The target is a YciI family protein from Niveibacterium.

Target sequence: MFLILLDYVAPAAEIDRHVEAHRRHLAEQYAAGRLLLSGPQVPREGGVIIACVRAREEVEAVMLRDPFVVADVVRYRVIEFVARASHPALGSFIEAPTV

Starting nanobody, numbered sequentially rather than by an antibody scheme: AVQLQASGGGFVQPGGSLRLSCAASGFTSSNGFMGWFRQAPGKEREFVSAIYLLGGTTYYADSVKGRFTISRDNSKNTVYLQMNSLRAEDTATYYCAALEPSLNSNKPTKQYWGQGTQVTVSS

Folding the sequences together gives this model.
Amino acid sequence: MFLILLDYVAPAAEIDRHVEAHRRHLAEQYAAGRLLLSGPQVPREGGVIIACVRAREEVEAVMLRDPFVVADVVRYRVIEFVARASHPALGSFIEAPTV
Amino acid sequence: AVQLQASGGGFVQPGGSLRLSCAASGFTSSNGFMGWFRQAPGKEREFVSAIYLLGGTTYYADSVKGRFTISRDNSKNTVYLQMNSLRAEDTATYYCAALEPSLNSNKPTKQYWGQGTQVTVSS
């Protein structure tokens, strides 16, 4: 499992110009089964994405297509973690890794 | 400092071909990506293609699949975009980019952008 932390590095007005394209990108990645959960931070200084892909390079490949990354208006960090526990409704996503 | 130099743009007729090159200097990430983005006048910059430098896996926008091929040289310092069956809608400034993943979770993934090279597809 991967946690992706986005930090805005541009004014809110510039971020807002890309929000619609960013949401369309996320919808495509959800449809492909690569994302579990995402949303803006509170306060709105960036975003959070949880990816259920198998490898770090798959996360980076997803982020290359993100309109926020393409427009160079965010920086992001990638944290790999082991899903030791989850809500029962998410069990199928937690069982994808064999370890 | 990381510098990306894109070249190979030009004027071409519809159905024609071009090969873009991107030479990297100062980019040493073996687990990074290099790729191509484009921007037509009045449009947002969009993803075209990328290659994972360690594993060689390639990625394409749906609009270019089957027509464009990304590749790299053995040094991993230069990537190429072979553009075949070019269409008027491929007219844009093409930018080379590189992505350097952080070695630890406390540092952001770094993004580097080159200057663009113009591709014009017109009869």
């Amino acid at each position: 499992m991967f946690l992706i932390l986005l930090d805005y590095v541009a004014p809110a007005a510039e971020i807002d110009r890309h929000v619609e394209a960013h949401r369309r990108h996320l919808a495509e990645q959800y449809a492909a089964g690569r994302l579990l959960l995402s949303g803006p931070q509170v306060p709105r200084e960036g975003g959070v994405i949880i990816a259920c892909v198998r490898a770090r390079e798959e996360v980076e490949a997803v982020m290359l297509r993100d309109p926020f990354v393409v427009a160079d208006v965010v920086r992001y960090r990638v944290i790999e973690f082991v899903a030791r526990a989850s809500h029962p409704a998410l069990g199928s996503f937690i069982e994808a890794p064999t370890v | 400092a990381v510098q990306l130099q894109a070249s190979g743009g030009g004027f071409v007729q519809p159905g024609g071909s071009l090969r873009l090159s991107c030479a990297a200097s100062g980019f040493t990430s073996s687990n990074g990506f290099m790729g191509w983005f484009r921007q037509a006048p009045g449009k947002e910059r969009e993803f075209v293609s990328a290659i994972y430098l360690l594993g060689g896996t390639t990625y394409y926008a749906d609009s270019v699949k089957g027509r464009f091929t990304i590749s790299r040289d053995n040094s991993k310092n230069t990537v190429y975009l072979q553009m075949n069956s070019l269409r008027a809608e491929d007219t844009a400034t093409y930018y080379c980019a590189a992505l350097e993943p952080s070695l630890n979770s406390n540092k952001p993934t770094k993004q580097y952008w080159g200057q663009g090279t113009q591709v014009t597809v017109s009869s």

Every structure and binding effect described here is computed, not measured.

The first candidate tries arginine in place of the binder's Tyr59 and tryptophan in place of Ser102; predicted binding drops sharply. In the starting design, Tyr59 in CDR2 rests against the target's Ala61, and Ser102 in CDR3 hydrogen-bonds through its backbone to the target's Arg56. The variant cannot be placed reliably on the target, so there are no new contacts to read and neither mutation can be singled out. The starting design remains the running best.

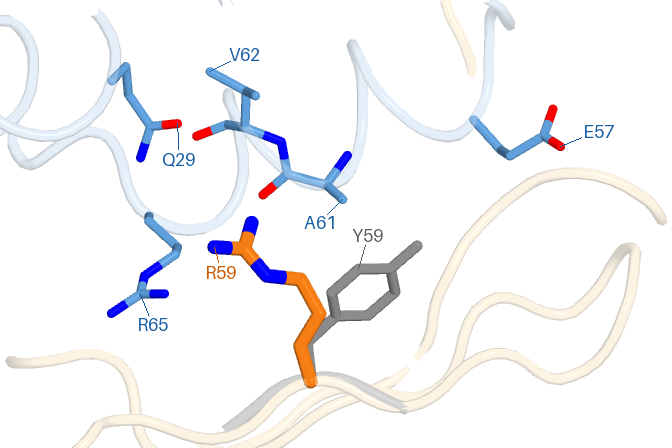
Arginine in place of Tyr59, overlaid on the earlier pose, with the old side chain gray, the new one orange and target residues, including Ala61 and Arg65, blue. Throughout, dashed lines are the polar contacts of just the one model drawn; the description keeps to bonds found in a majority of the models.

For the variant with glutamate in place of Lys110, binding to the target probably improves. Neither side chain at this CDR3 position keeps a contact with the target, so the contacts do not explain the gain. Reversing the charge might act through longer-range electrostatics or the shape of the loop. Glu110 joins the running best.

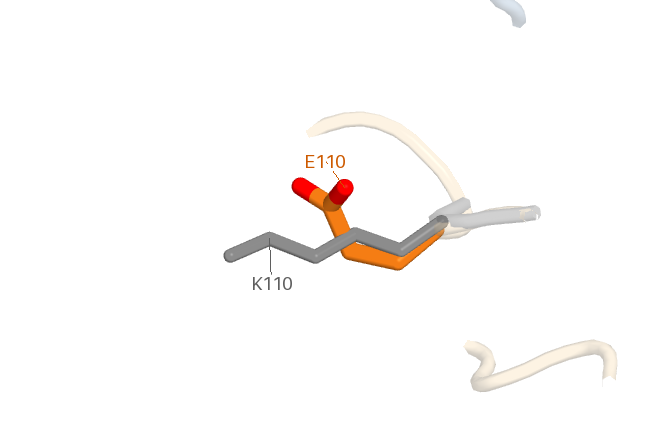
Glutamate in place of Lys110, with no target residue near enough to draw.

Glutamate in place of Tyr52 likely makes the nanobody a looser binder than the running best. Both residues lie against the target's Glu57, but the mutation trades a broad aromatic ring in CDR2 for a negative charge beside another negative charge. Repulsion, lost surface or both could account for the result, and Tyr52 stays.

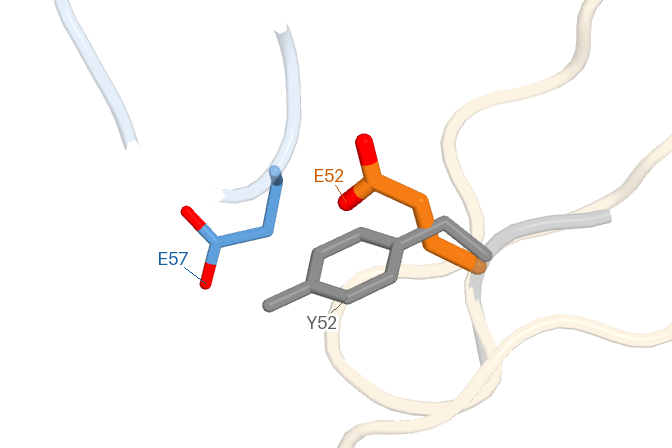
Glutamate in place of Tyr52, beside the target's Glu57.

Next comes glycine in place of Lys107 in CDR3; modelled binding rises. The lysine only grazes the target's Arg77, whereas the glycine backbone hydrogen-bonds to the target's Arg56 and to the backbone of its Val78. Glycine can adopt backbone angles that are difficult for other residues, which may let the loop settle along this target strand.

The neighbours rearrange too. The binder's Ser105 takes over from Ser102 in bonding to the target's Arg56, while Asn106 replaces Ser105 against the target's Ile79 and gains a hydrogen bond to the backbone of its Glu80. Gly107 is carried forward.

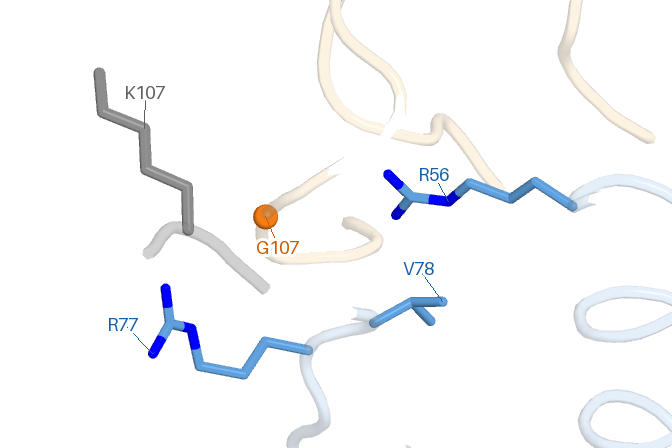
Glycine in place of Lys107, with the old binder overlaid on the new pose near the target's Arg56, Arg77 and Val78.

With glycine in place of Asn31 in CDR1, binding probably deteriorates. Neither residue has a lasting contact with the target, yet Asn106 loses its hold on the target's Ile79 and Glu80, and Gly107 loses its bond to the target's Arg56. The effect appears indirect, by a route the contacts do not reveal. Asn31 is retained.

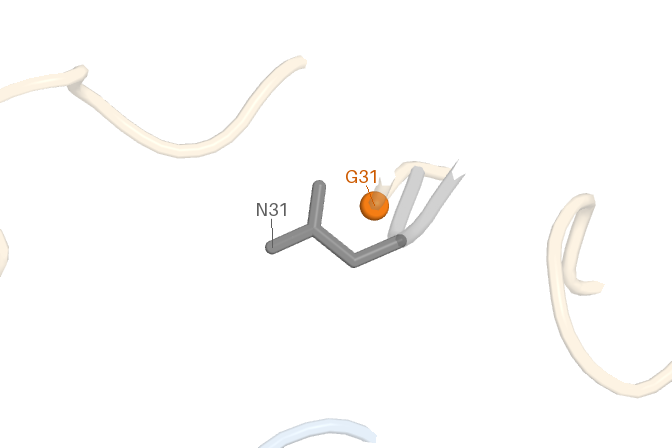
Glycine in place of Asn31, with no target residue close enough to show.

Leucine in place of Asn106 likely makes a much looser binder. Leucine still lies against the target's Ile79, but it has no amide to bond with the backbone of the target's Glu80. Ser105 and Gly107 also lose their bonds to the target's Arg56, and Gly107 no longer pairs with its Val78. In this design, the asparagine seems to help hold a whole stretch of loop in position, and it stays.

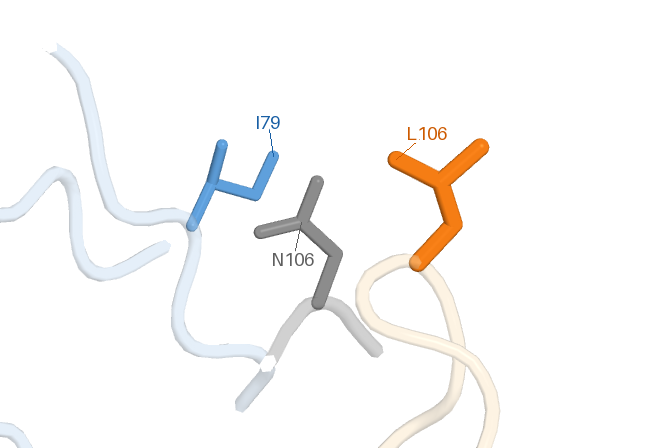
Leucine in place of Asn106, with the old binder overlaid on the new pose beside the target's Ile79.

The next candidate tries tyrosine in place of Pro101 and arginine in place of Leu103, both in CDR3; computed binding drops. Tyrosine meets the target's Glu60 as proline does, and position 103 has no stable contact either way. The binder shifts, however, bringing its Asp62 against the target's similarly charged Glu28. Asn106 moves from the target's Ile79 to its Arg77, while the binder's Phe33 and Ala50 leave the target's Glu57 and Leu64, respectively. This shift may explain the loss, but it cannot be assigned to either mutation. Neither is kept.

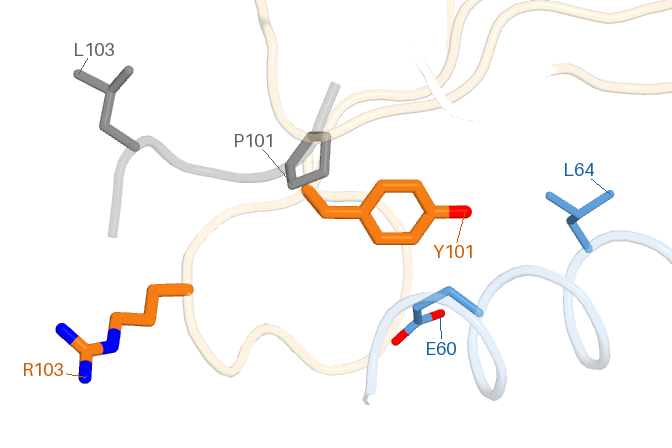
Tyrosine in place of Pro101 and arginine in place of Leu103, with the old binder overlaid on the new pose near the target's Glu60 and Leu64.

For the variant with leucine in place of Gly107, binding probably weakens. Like the original lysine, leucine merely brushes the target's Arg77, and the glycine's bonds to the target's Arg56 and Val78 disappear. Asn106 also lets go of the target's Ile79 and Glu80. New backbone bonds, from Ser102 to the target's Arg56 and from Ser105 to its Arg77, apparently fail to compensate. Backbone fit seems more useful here than hydrophobic bulk, and Gly107 remains.

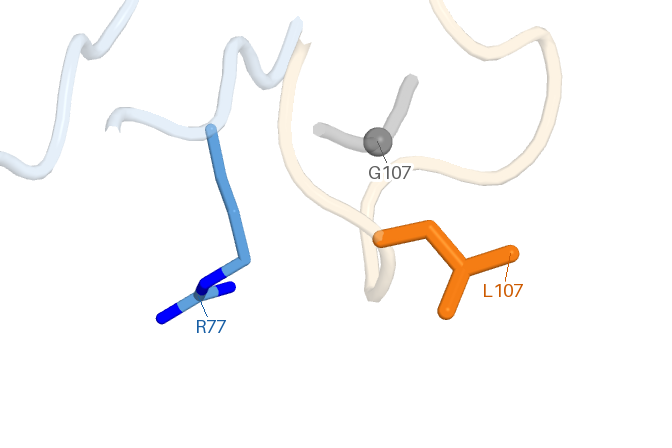
Leucine in place of Gly107, with the old binder overlaid on the new pose beside the target's Arg77.

Lysine in place of Phe33, together with isoleucine in place of Thr109, likely makes the binder far looser. In the running best, Phe33 in CDR1 spreads across the target's helical residues Glu57, Glu60, Ala61 and Leu64. Thr109 in CDR3 hydrogen-bonds to the target's Arg56 and Glu60 and pairs backbones with its Tyr76. The mutations remove an aromatic face and a hydroxyl at once, and no dependable complex emerges to show which matters more. The running best is unchanged.

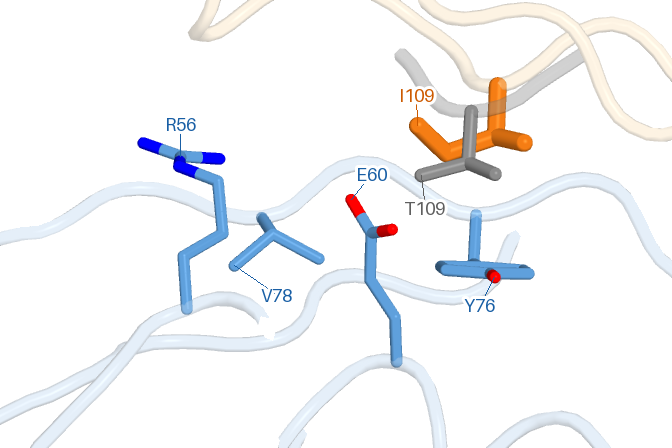
Isoleucine in place of Thr109, with the target's Arg56, Glu60, Tyr76 and Val78.

Serine is tried in place of Tyr52; predicted binding falls steeply. Serine forms a hydrogen bond to the target's Glu57, but the ring's contact is gone. Farther away, Pro101 leaves the target's Glu60, and Asn106 and Gly107 lose their bonds to the target's Glu80 and Arg56, respectively. Since both glutamate and neutral serine fare worse than tyrosine, the ring's surface is plausibly what counts, and a new hydrogen bond need not repay its loss. Tyr52 stays.

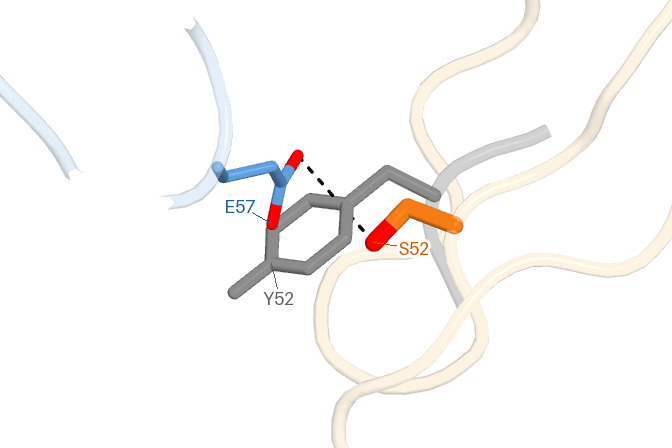
Serine in place of Tyr52, beside the target's Glu57.

With tryptophan in place of Thr109, binding probably deteriorates greatly. The large ring lies across the target's Arg56, Glu57 and Glu60, but threonine's hydrogen bonds vanish, including the backbone pairing with the target's Tyr76. The loop realigns, with Asn106 now pairing with the target's Val78. In the framework, Arg45 loses its bond to the target's Val70, and Asp62 approaches the like charge of the target's Glu28. This site appears to suit a small polar side chain, and Thr109 is retained.

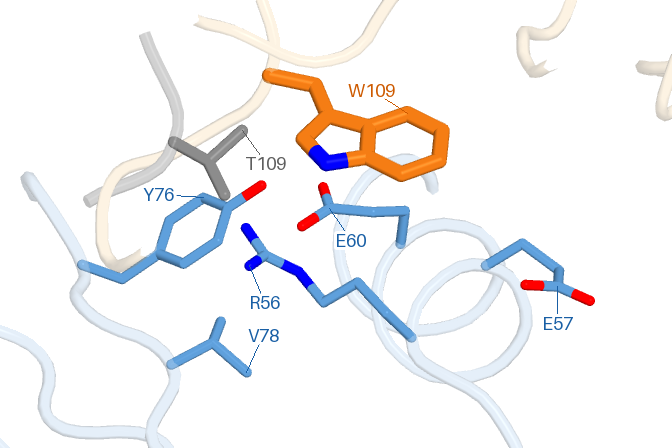
Tryptophan in place of Thr109, among the target's Arg56, Glu57, Glu60, Tyr76 and Val78.

Tyrosine in place of Pro101, combined with methionine in place of Gln111, likely makes a tighter binder than the running best. Tyrosine keeps the contact with the target's Glu60 and also reaches its Arg56, whose flat, positive end is a good chemical partner for an aromatic ring. Farther along CDR3, methionine gives up glutamine's hydrogen bond to the target's Asp72 for a hydrophobic contact with its Leu64. The binder's Phe37 also meets that leucine as Ala50 leaves it, and Leu99 settles against the target's Glu60. Better packing along the helix is a reasonable explanation, though the credit belongs to the pair. Both mutations are carried forward.

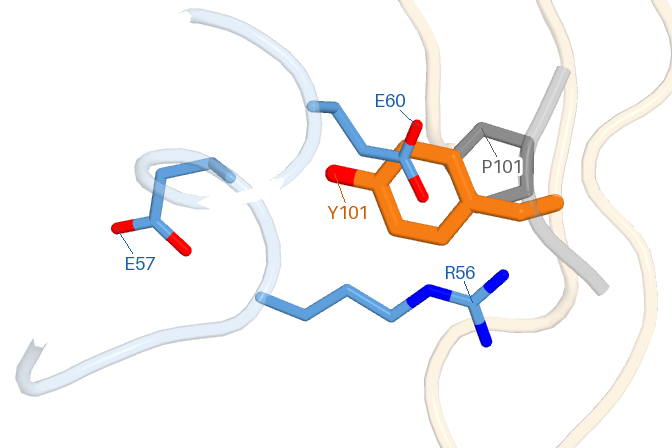
Tyrosine in place of Pro101, with the target's Arg56, Glu57 and Glu60.

The following candidate tries leucine in place of Asn106 and arginine in place of Gly107; modelled binding holds about steady. Both new residues only skim the target's Arg77, giving up their predecessors' hydrogen bonds. Ser105 instead bonds to that arginine and rests on the target's Ile79, while Pro108 meets the target's Arg75. These contacts may offset the losses, suggesting that the loop has another workable arrangement and that the earlier cost of Leu106 depends on the surrounding sequence. The running best keeps Asn106 and Gly107.

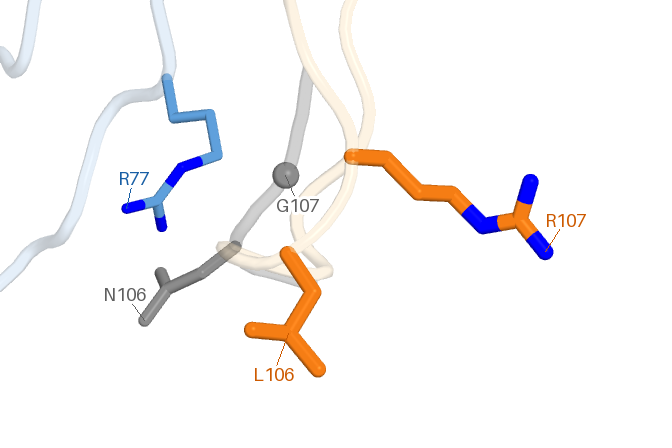
Leucine in place of Asn106 and arginine in place of Gly107, with the old binder overlaid on the new pose near the target's Arg77.

For the variant with valine in place of Phe33 and isoleucine in place of Leu99, binding probably declines. Valine still reaches the target's Glu60 and Leu64, but not its Glu57 or Ala61. In CDR3, Leu99 sits against the target's Glu60 and Leu64, whereas isoleucine makes only glancing contact with its Leu64 and Tyr76. Tyr52 picks up contacts, but Asn106 and Gly107 lose hydrogen bonding. Both replacements branch close to the backbone and may cover the helix less well, although their effects cannot be separated. Neither is adopted.

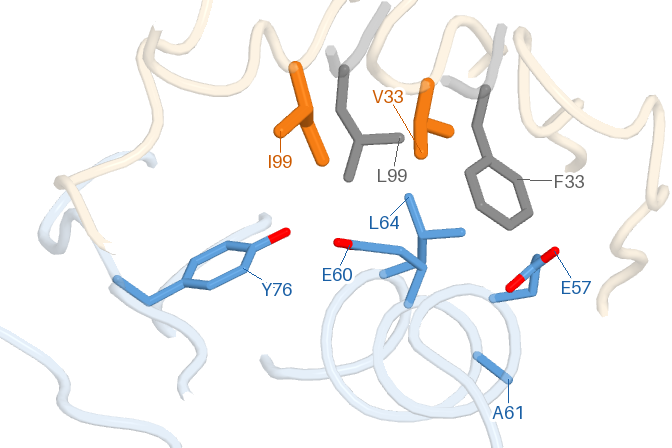
Valine in place of Phe33 and isoleucine in place of Leu99, with the target's Glu57, Glu60, Ala61, Leu64 and Tyr76.

Proline in place of Leu54 likely leaves the binder neither tighter nor looser. This CDR2 position makes no persistent contact with the target in either form, and the loop seems to tolerate proline's restricted backbone. Leu54 stays.

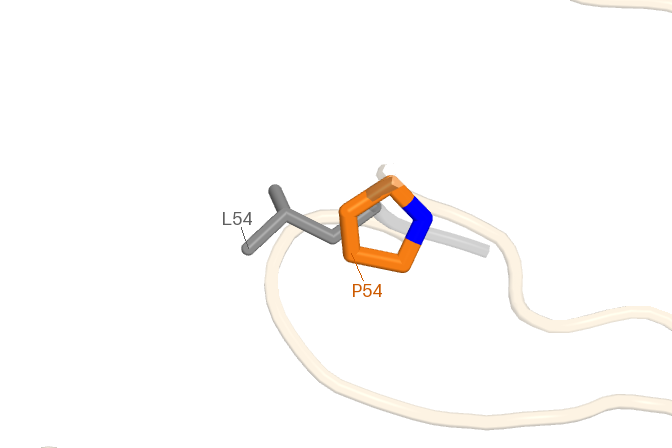
Proline in place of Leu54, with no target residue near enough to draw.

Glycine in place of Asn31 is tried again, now alongside Tyr101 and Met111; predicted binding is essentially unchanged. Position 31 still has no regular partner on the target, but this time the CDR3 contacts survive. The newer interface may be less sensitive to changes in CDR1. The running best keeps Asn31.

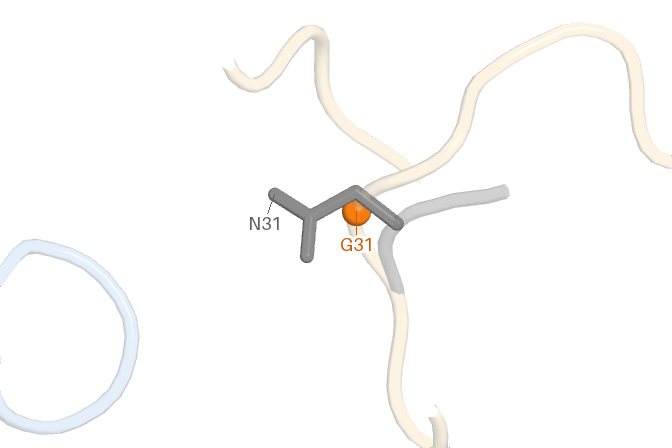
Glycine in place of Asn31, with no target residue within drawing range.

With serine in place of Tyr52 and proline back in place of Tyr101, binding probably deteriorates. Serine again hydrogen-bonds to the target's Glu57, while proline scarcely reaches the target's Arg56 and Glu60. Asn106 loses its bond to the target's Glu80, and Gly107 its bonds to the target's Arg56 and Val78. The result fits a preference for aromatic surface along the helix, but Ser52 is already costly alone in an earlier design, so this does not establish the worth of Tyr101. Both tyrosines stay.

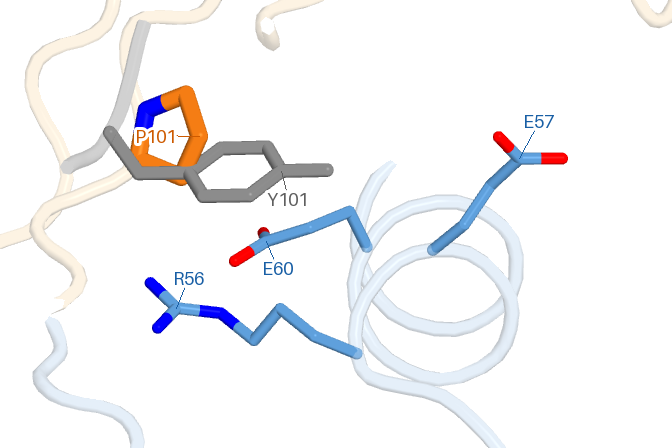
Proline in place of Tyr101, with the target's Arg56, Glu57 and Glu60.

The best design overall carries tyrosine in place of Pro101, glycine in place of Lys107, glutamate in place of Lys110 and methionine in place of Gln111. It is predicted to bind far better than the starting nanobody, and its interface is modelled with confidence.

Final sequence: AVQLQASGGGFVQPGGSLRLSCAASGFTSSNGFMGWFRQAPGKEREFVSAIYLLGGTTYYADSVKGRFTISRDNSKNTVYLQMNSLRAEDTATYYCAALEYSLNSNGPTEMYWGQGTQVTVSS

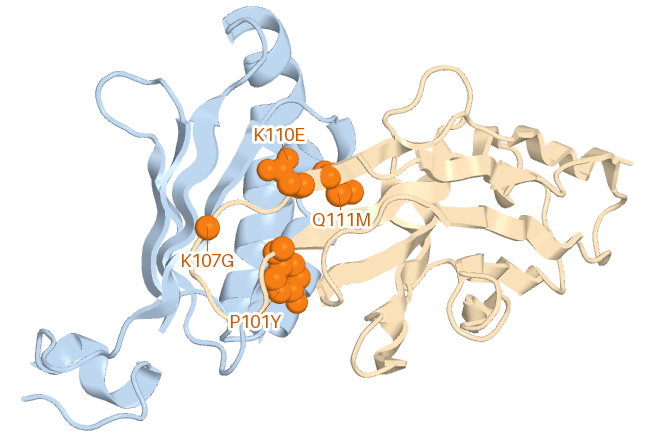
The whole final complex, with the target pale blue, the binder pale orange and the side chains that differ from the start as orange spheres.

Against this target, the predictions favor broad aromatic and hydrophobic cover for the helix running from Arg56 to Arg65. The binder supplies it with rings at Phe33, Tyr52 and Tyr101, and with Phe37, Leu99 and Met111 around the target's Leu64. Of these, only Tyr52 is tested on its own. The binder's Tyr59 and Phe47 extend the cover to the target's Ala61 and Arg65. Other framework contacts are present but untested: Phe37, Arg45 and Trp113 gather around the target's Val70, and Glu44 forms a salt bridge with its Arg17.

Along the target's strand from Tyr76 to Glu80, the predictions favor small residues and hydrogen bonding. Threonine at binder position 109 links that strand to the helix, while asparagine at 106 and glycine at 107 engage its backbone, though leucine and arginine together do about as well there in the final background. Glutamate is preferred to lysine at 110, for reasons the contacts leave open. The changes to avoid are shrinking the rings that face the helix, putting an acid beside the target's Glu57, crowding position 109, and introducing leucine alone at 106 or 107.